A nanobody against the flagellar biosynthesis protein FlgN

The starting design was a 116-residue nanobody that sat against a largely helical surface of FlgN, a flagellar biosynthesis protein from Clostridiaceae. Every structure and outcome here reflects a computed view of the interface, not a laboratory measurement.

Target sequence: MLLELKHIMEEEYTVLKKLLEALREQNRYLVRREAFNLDKIVKILEERSKNVALLEMKRRKLTKNRPMREIIEEAKDDNLKKIYEDIVEVLQKMQFQKDTNEALIKHGMIFTHQMLRALNPNVEAKTYNSIGRSR

Starting design: QLQLVESGGGLVQAGGSMRLSCAASGSISNYIMGWHRQAPGKQRELVAAIFGSPTFYDDSVKGRFTISRDNTKNTVYLQMNSLKVEDTAVYYCARFVRLNREGDYWGQGTQVTVSS

Here is the predicted structure of the unmutated complex.
Amino acid sequence: MLLELKHIMEEEYTVLKKLLEALREQNRYLVRREAFNLDKIVKILEERSKNVALLEMKRRKLTKNRPMREIIEEAKDDNLKKIYEDIVEVLQKMQFQKDTNEALIKHGMIFTHQMLRALNPNVEAKTYNSIGRSR
Amino acid sequence: QLQLVESGGGLVQAGGSMRLSCAASGSISNYIMGWHRQAPGKQRELVAAIFGSPTFYDDSVKGRFTISRDNTKNTVYLQMNSLKVEDTAVYYCARFVRLNREGDYWGQGTQVTVSS
């Protein structure tokens, strides 16, 4: 179990790093407004997210859904603990980058609404006064 | 705290069908949702899971069980067909915590009993 667990987690770490890289590329494309590359990166993000979910489920089957903190403490294996800590760190960086990218996307939606109002001034928009009115 | 409420369990004859539902008090759209079961004297085991389009099944239920979800209702379903006596268990809904660090969110469970 320990050897197979380390292999799965090493693969998880690798795919998570690739997903983080894609999120950073998405950020760059959003800032530079590179429309063609934004379409391309969405497909890459979807595929890498799918791979992460597959590895999560494979690991859970191996560990019989036991919390990883318990397994790490019982194994007393420095390499397993290091892999686990590296994954936790990548997940935190991914969450930050994902939140940043989502904010940039929302700013683009607000800009589009403002342009539509300017081009058609007779249109009464319910969200004229509010950016973030209801979702 | 997130609440998960299972329903739809009961008594069914072998060869029959049953559909379980799991209503969540919060969003499920960005999470892996799963169904587990625990038979008497056995450990809880993962039966099926869903994350977006990808679905995952234990080999013992492939082709007989189907997991699905409705994000607008924050509800996950488990359609169980061709039920066997061996499927008798308490079935639990779960929302996965990433990396399974400190455990998942669990429902209270619903009993499924398959009689021969």

Residues are numbered sequentially along each chain, not by an antibody scheme. In the binder, I32 of CDR1 and A49, F51, P54 and F56 of CDR2 covered the target helix from K50 to M57, while framework H36 hydrogen-bonded to target N65. CDR3 reached target E56 and R60, the loop that follows them, and Y84, I87 and L91. Each mutant was made from, and compared with, the best binder so far, called the working design.

The N100→Y + D104→K mutant, set against the starting design, was predicted to be a weaker binder. Binder N100 had rested on target R60 and hydrogen-bonded to the backbone of N65, R66 and M68, while binder D104 had formed a salt bridge with R60. The mutant could not be placed reliably. Lysine may have been repelled by R60, but the effects of the two changes could not be separated.

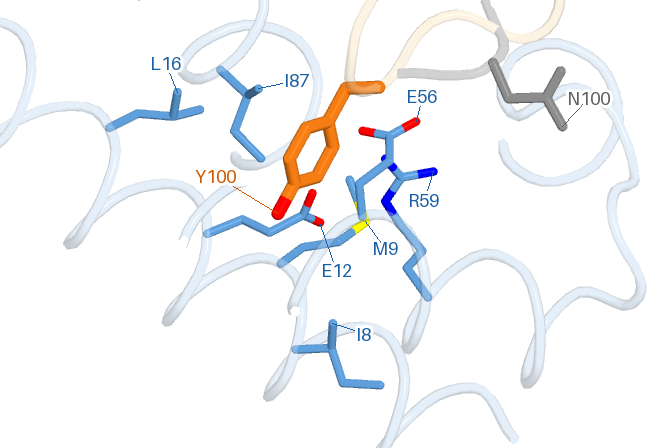
N100→Y laid onto the earlier pose, with the old side chain gray, the new one orange, and target residues including E12, E56, R59 and I87 blue. Each close-up shows one of several predicted models, with close polar atoms joined by dashes; only those that persist from model to model count as bonds in the text.

When the binder took on I32→K + E102→V, the result was a large predicted loss of binding. Binder I32 had lain against target A53, E56 and M57, whereas binder E102 had only grazed target P67 and R69. No dependable pose emerged. Putting a charge into the packed site at 32 seemed the likelier cause, though it was not tested alone.

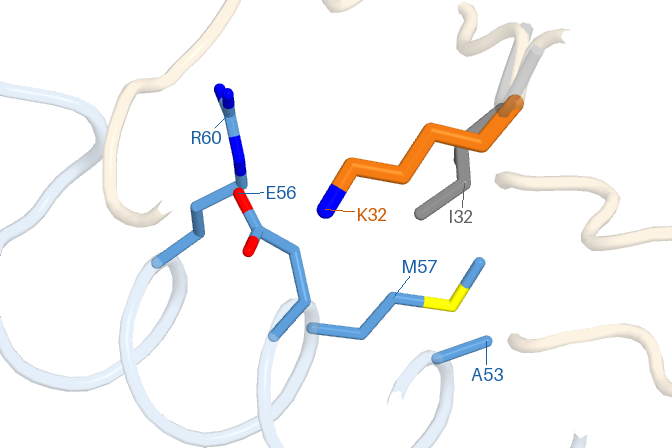
I32→K laid onto the earlier pose, beside target A53, E56, M57 and R60.

With F96→D + N100→F installed, the binder was modelled as far inferior. The changes removed the ring that had leaned on target R60 and the amide beside the backbone of the target's N65 loop. Phenylalanine has no side-chain hydrogen bonds to offer such a loop, but the mutant's position was uncertain, and either change could have been responsible.

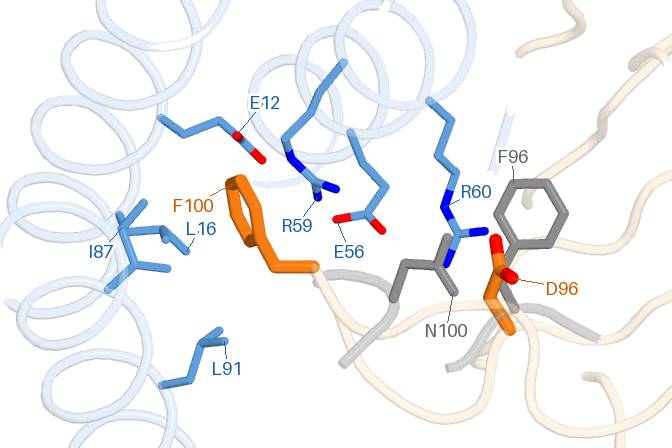
F96→D + N100→F laid onto the earlier pose, near target E56, R59, R60 and I87.

Once changed by F56→G, the binder was expected to hold the target far less strongly. Its phenylalanine had covered target L54 and M57, two hydrophobic side chains about a helical turn apart. Glycine left nothing to cover them and may also have loosened the backbone, which would explain why no clear binding position was found.

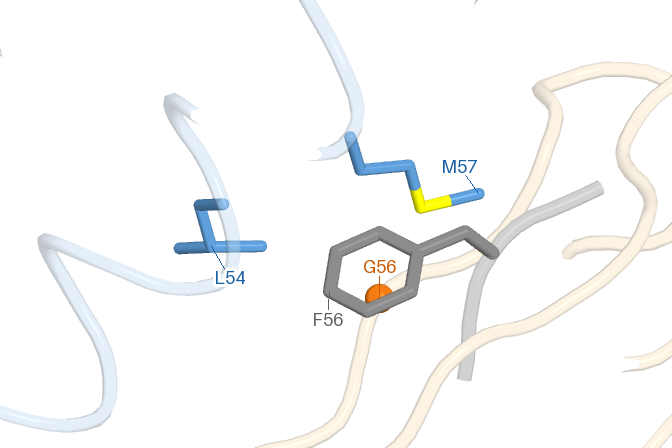
F56→G with target L54 and M57.

The R98→L mutant, compared with the still unchanged starting design, was a far stronger binder in the prediction. Arginine had merely brushed target V52, E56, L91 and M94; leucine settled against V52, E56 and L91. This largely nonpolar site probably suited a compact hydrocarbon better than a long, charged chain. Elsewhere, binder F51 gained contact with target S49, although hydrogen bonds to target N65 and R66 were lost. This mutant became the working design.

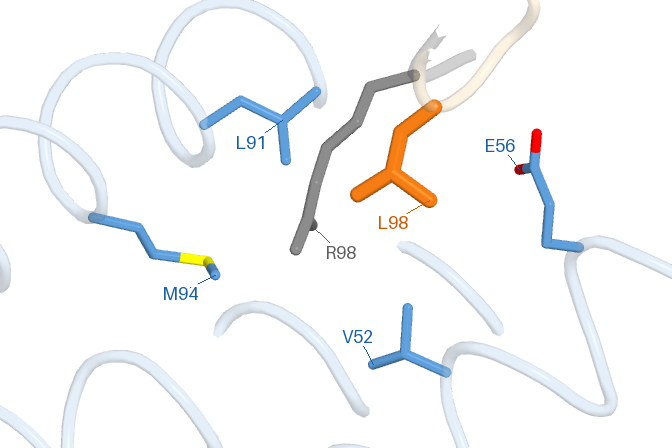
R98→L among target V52, E56, L91 and M94.

Giving the binder L98→T brought a large loss of computed binding. Threonine kept contact with target L91 but no longer reached V52 or E56, and binder R101 came away from L91. The shorter, partly polar side chain apparently could not fill the space that leucine had occupied.

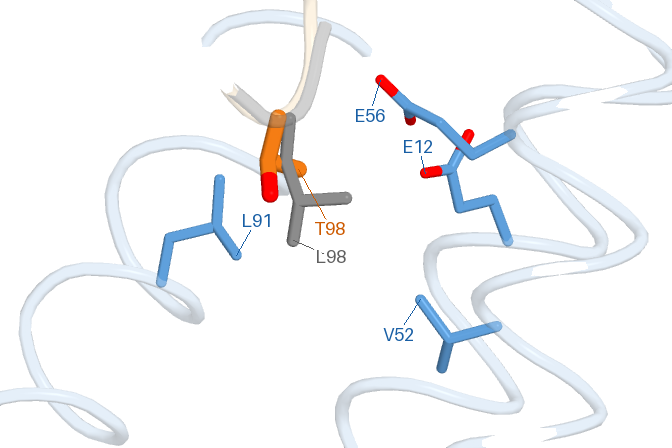
L98→T with target E12, V52, E56 and L91.

With L99→E in place, the binder was predicted to be much poorer. Its leucine had nestled among target R59, M68, Y84 and I87, with a backbone hydrogen bond to E56. The mutant had no trustworthy pose. Burying a carboxylate among mostly hydrophobic neighbours, close to the acidic E56, was probably too costly.

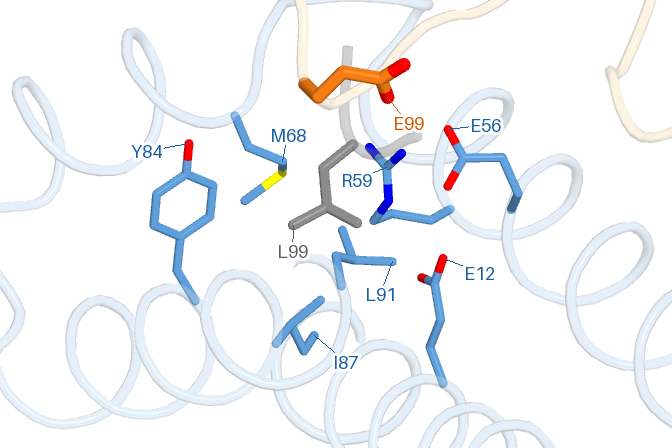
L99→E laid onto the earlier pose, among target E56, R59, M68, Y84 and I87.

After the changes P54→V + F96→L, the binder was expected to bind more strongly. Binder V54 kept proline's contact with target K50 and added target L54, while binder L96 lay against target M57 and R60 just as phenylalanine had. The added nonpolar contact offered one explanation, but neither change was tried alone. Both were carried into the working design.

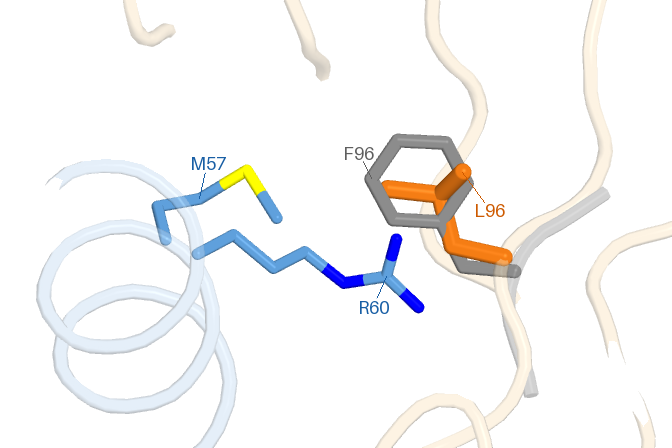
F96→L beside target M57 and R60.

The E102→Y + D104→Q mutant, set against that design, was computed to be a far weaker binder. The salt bridge from binder D104 to target R60 became a hydrogen bond from neutral glutamine, and the tyrosine found no lasting partner. The binder shifted, and its N100 lost contact with R60. Since binder E102 had hardly met the target, the missing charge pair was the more plausible cause, though an unproven one.

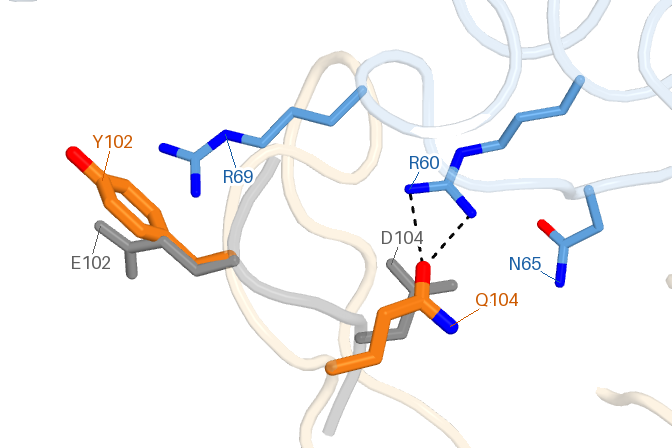
E102→Y + D104→Q with target R60, N65 and R69.

When the binder took on F51→S, predicted binding fell sharply. The ring had spanned target S49, K50 and A53, whereas serine only skimmed A53. The pose moved, separating binder H36 from target N65, binder A49 from target M57, and binder S53 from target K50. A broad side chain here seemed to help seat the rest of the interface.

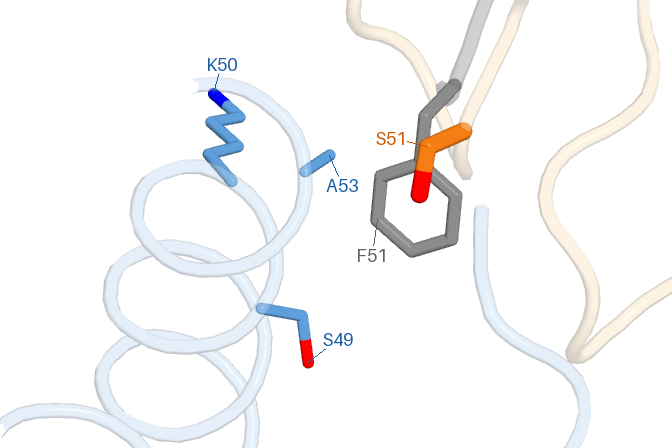
F51→S beside target S49, K50 and A53.

With N30→Y + F51→T installed, the binder was modelled as far inferior. Tyrosine made fuller contact with target K98 than asparagine had, but threonine held on to target A53 alone. The binder again shifted, and its A49 and S53 lost the same partners. The resemblance to the serine mutant pointed to the missing ring at 51, without excluding an effect of the tyrosine.

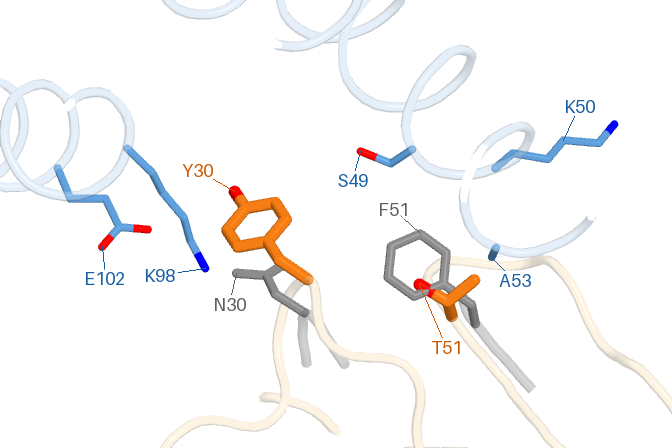
N30→Y + F51→T with target S49, K50, A53 and K98.

Changed by L99→D, the binder was expected to bind much less strongly. Aspartate made a backbone hydrogen bond with target Y84 but gave up leucine's packing against R59, M68, Y84 and I87 and its bond to E56. Binder N100 also lost its bond to the backbone of target N65. Together with the glutamate mutant, this suggested that an acid of either length was a poor match for the site.

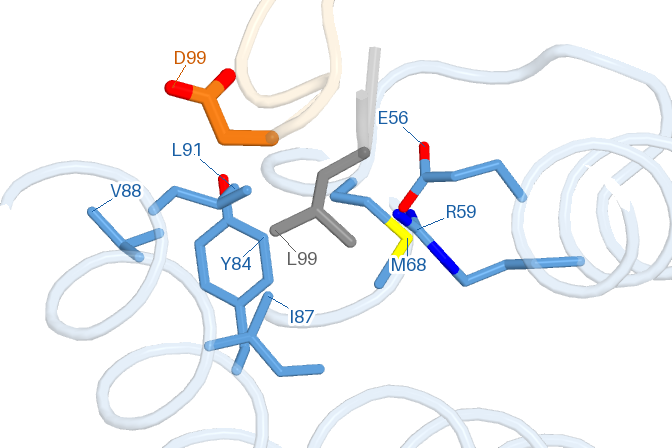
L99→D among target E56, R59, M68, Y84 and I87.

The L98→H mutant was predicted to be a far weaker binder than the working design. Histidine touched the same target residues, V52, E56 and L91, so those contacts alone did not explain the result. However, the pose moved, parting binder H36 from target N65 and binder N100 from target R60. Perhaps the flat, polar ring could be accommodated only at the expense of the fit elsewhere.

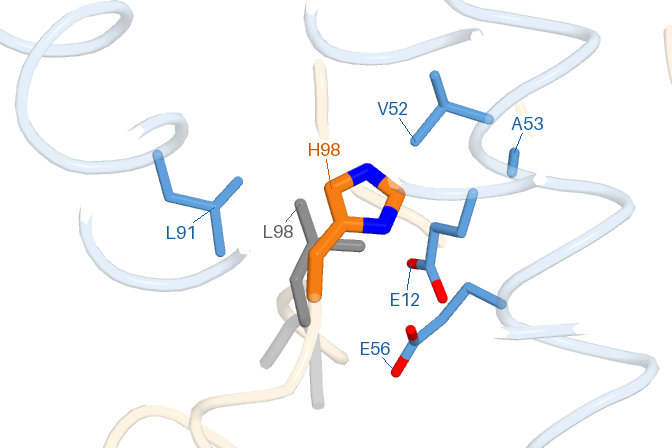
L98→H with target V52, A53, E56 and L91.

Giving the binder R101→P brought an improvement in computed binding. Arginine had leaned on target Y84; proline lay against R60 and N65 instead. Its neighbours traded contacts too: binder L99 gained target L91 and a backbone hydrogen bond to R59, while binder N100 left target R60 and N65 to hydrogen-bond with Y84. Proline restricts the backbone and may have steadied a useful shape of CDR3. The change joined the working design.

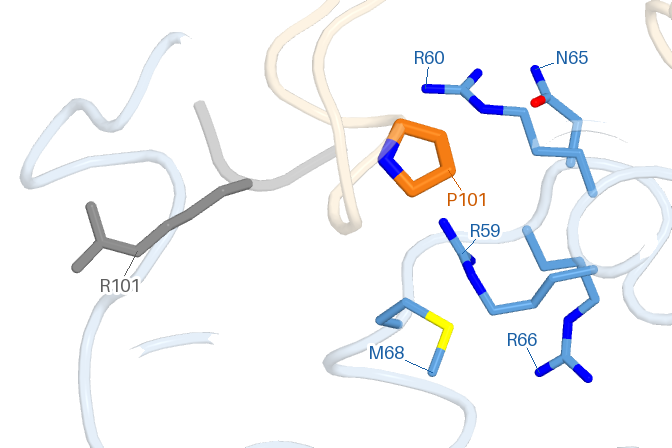
R101→P, with the old binder laid onto the new pose, near target R59, R60, N65 and M68.

With N100→D in place, the binder was modelled as roughly equivalent. Asparagine had both touched and hydrogen-bonded to target Y84, whereas aspartate made only glancing contact with Y84 and R60. In this arrangement of the loop, the amide's contacts apparently added little. The working design kept N100.

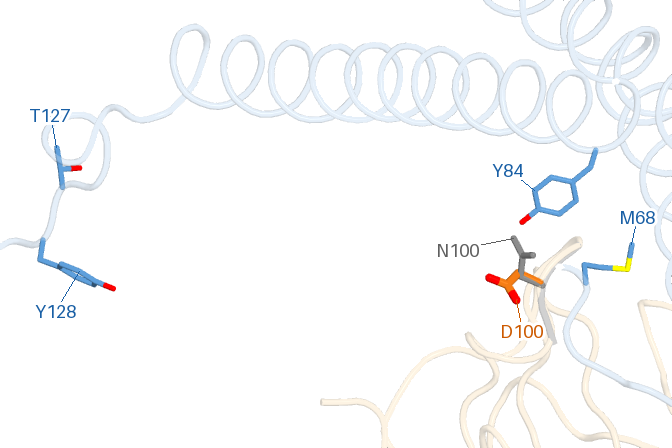
N100→D near target M68, Y84, T127 and Y128.

After the change R95→F, the binder was expected to bind far less strongly. Arginine had scarcely reached target N122, and phenylalanine made no persistent contact, so direct interactions did not account for the loss. The pose shifted, and binder L46 came off target M57. The arginine may have mattered indirectly, by supporting the binder's own shape.

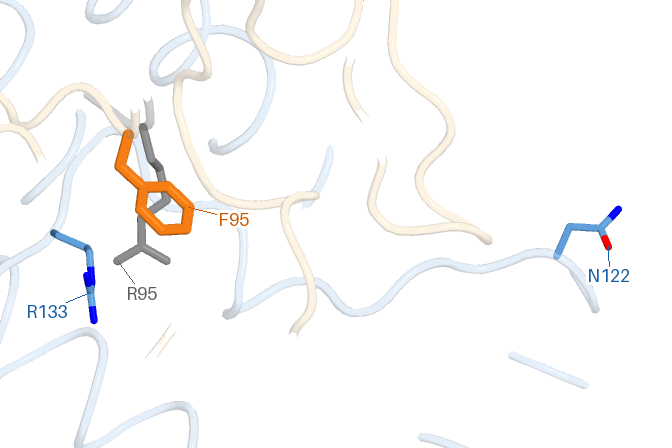
R95→F with target N122 and R133.

The N30→P mutant, set against the working design, was predicted to be about as good a binder. Asparagine had hydrogen-bonded to the backbone of target L116 and N120, while proline had no stable contact. Those bonds, near the target's C-terminal loop, were probably worth little, as is common where water can replace them. The change was not kept.

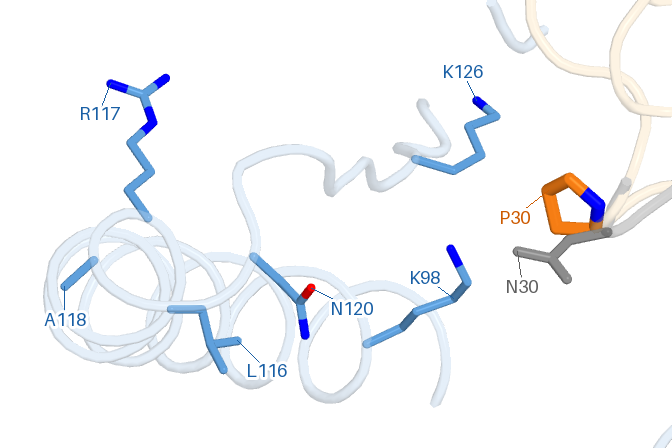
N30→P near target K98, L116, R117 and N120.

When the binder took on N30→R, predicted binding was essentially unchanged. Arginine exchanged the same backbone bonds for a salt bridge with the target's E102, but also came close to the positive charge of target K98. Attraction and repulsion may have cancelled, or the position may simply have mattered little. The working design kept N30.

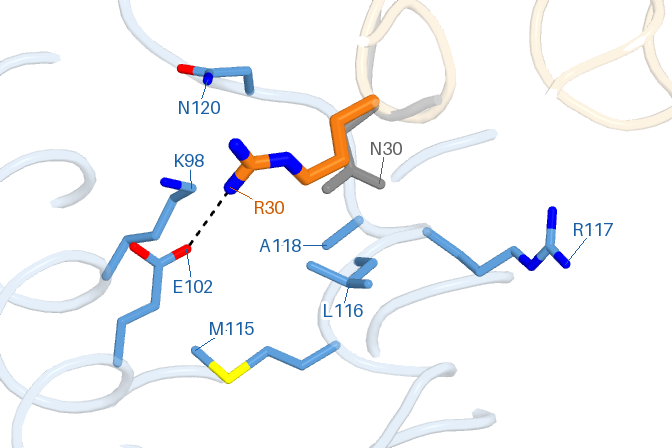
N30→R near target K98, E102, L116 and N120.

The best design overall therefore carried P54→V + F96→L + R98→L + R101→P. It was predicted to bind far better than the starting design, and its interface was modelled with confidence.

Final design: QLQLVESGGGLVQAGGSMRLSCAASGSISNYIMGWHRQAPGKQRELVAAIFGSVTFYDDSVKGRFTISRDNTKNTVYLQMNSLKVEDTAVYYCARLVLLNPEGDYWGQGTQVTVSS

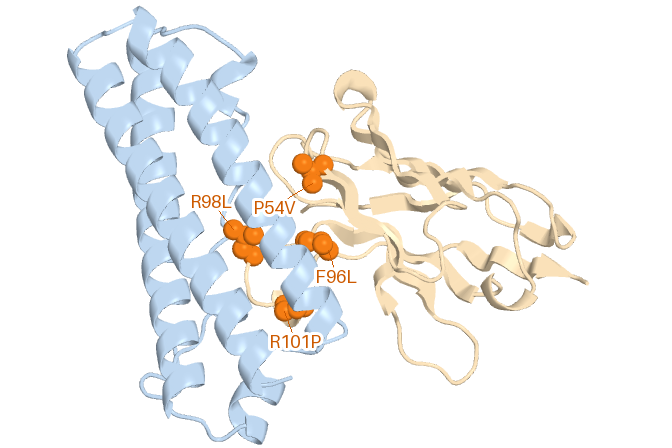
The whole final complex, with the target pale blue, the binder pale orange, and the side chains that differ from the start as orange spheres.

Taken together, the predictions favoured a binder that covered the target helix from S49 to K61 with nonpolar side chains and extended leucines toward V52, Y84, I87 and L91. The clearest preference was at binder position 98, where leucine far outperformed arginine, threonine and histidine. Leucine was also favoured at 99, as were phenylalanines at 51 and 56 and proline over arginine at 101. Binder V54 and L96 were favoured as a pair.

The predictions also supported keeping binder R95, despite its scant contact. Less directly, because the evidence came from double mutants, they supported a hydrophobic residue at 32 and an acid at 104 to pair with target R60. Binder position 30 tolerated proline or arginine, and 100 tolerated aspartate once P101 was present, though both double mutants with an aromatic ring at 100 fared poorly. By these predictions, the things to avoid were acids at 99, polar or charged side chains at 98, and small residues in place of the rings at 51 and 56.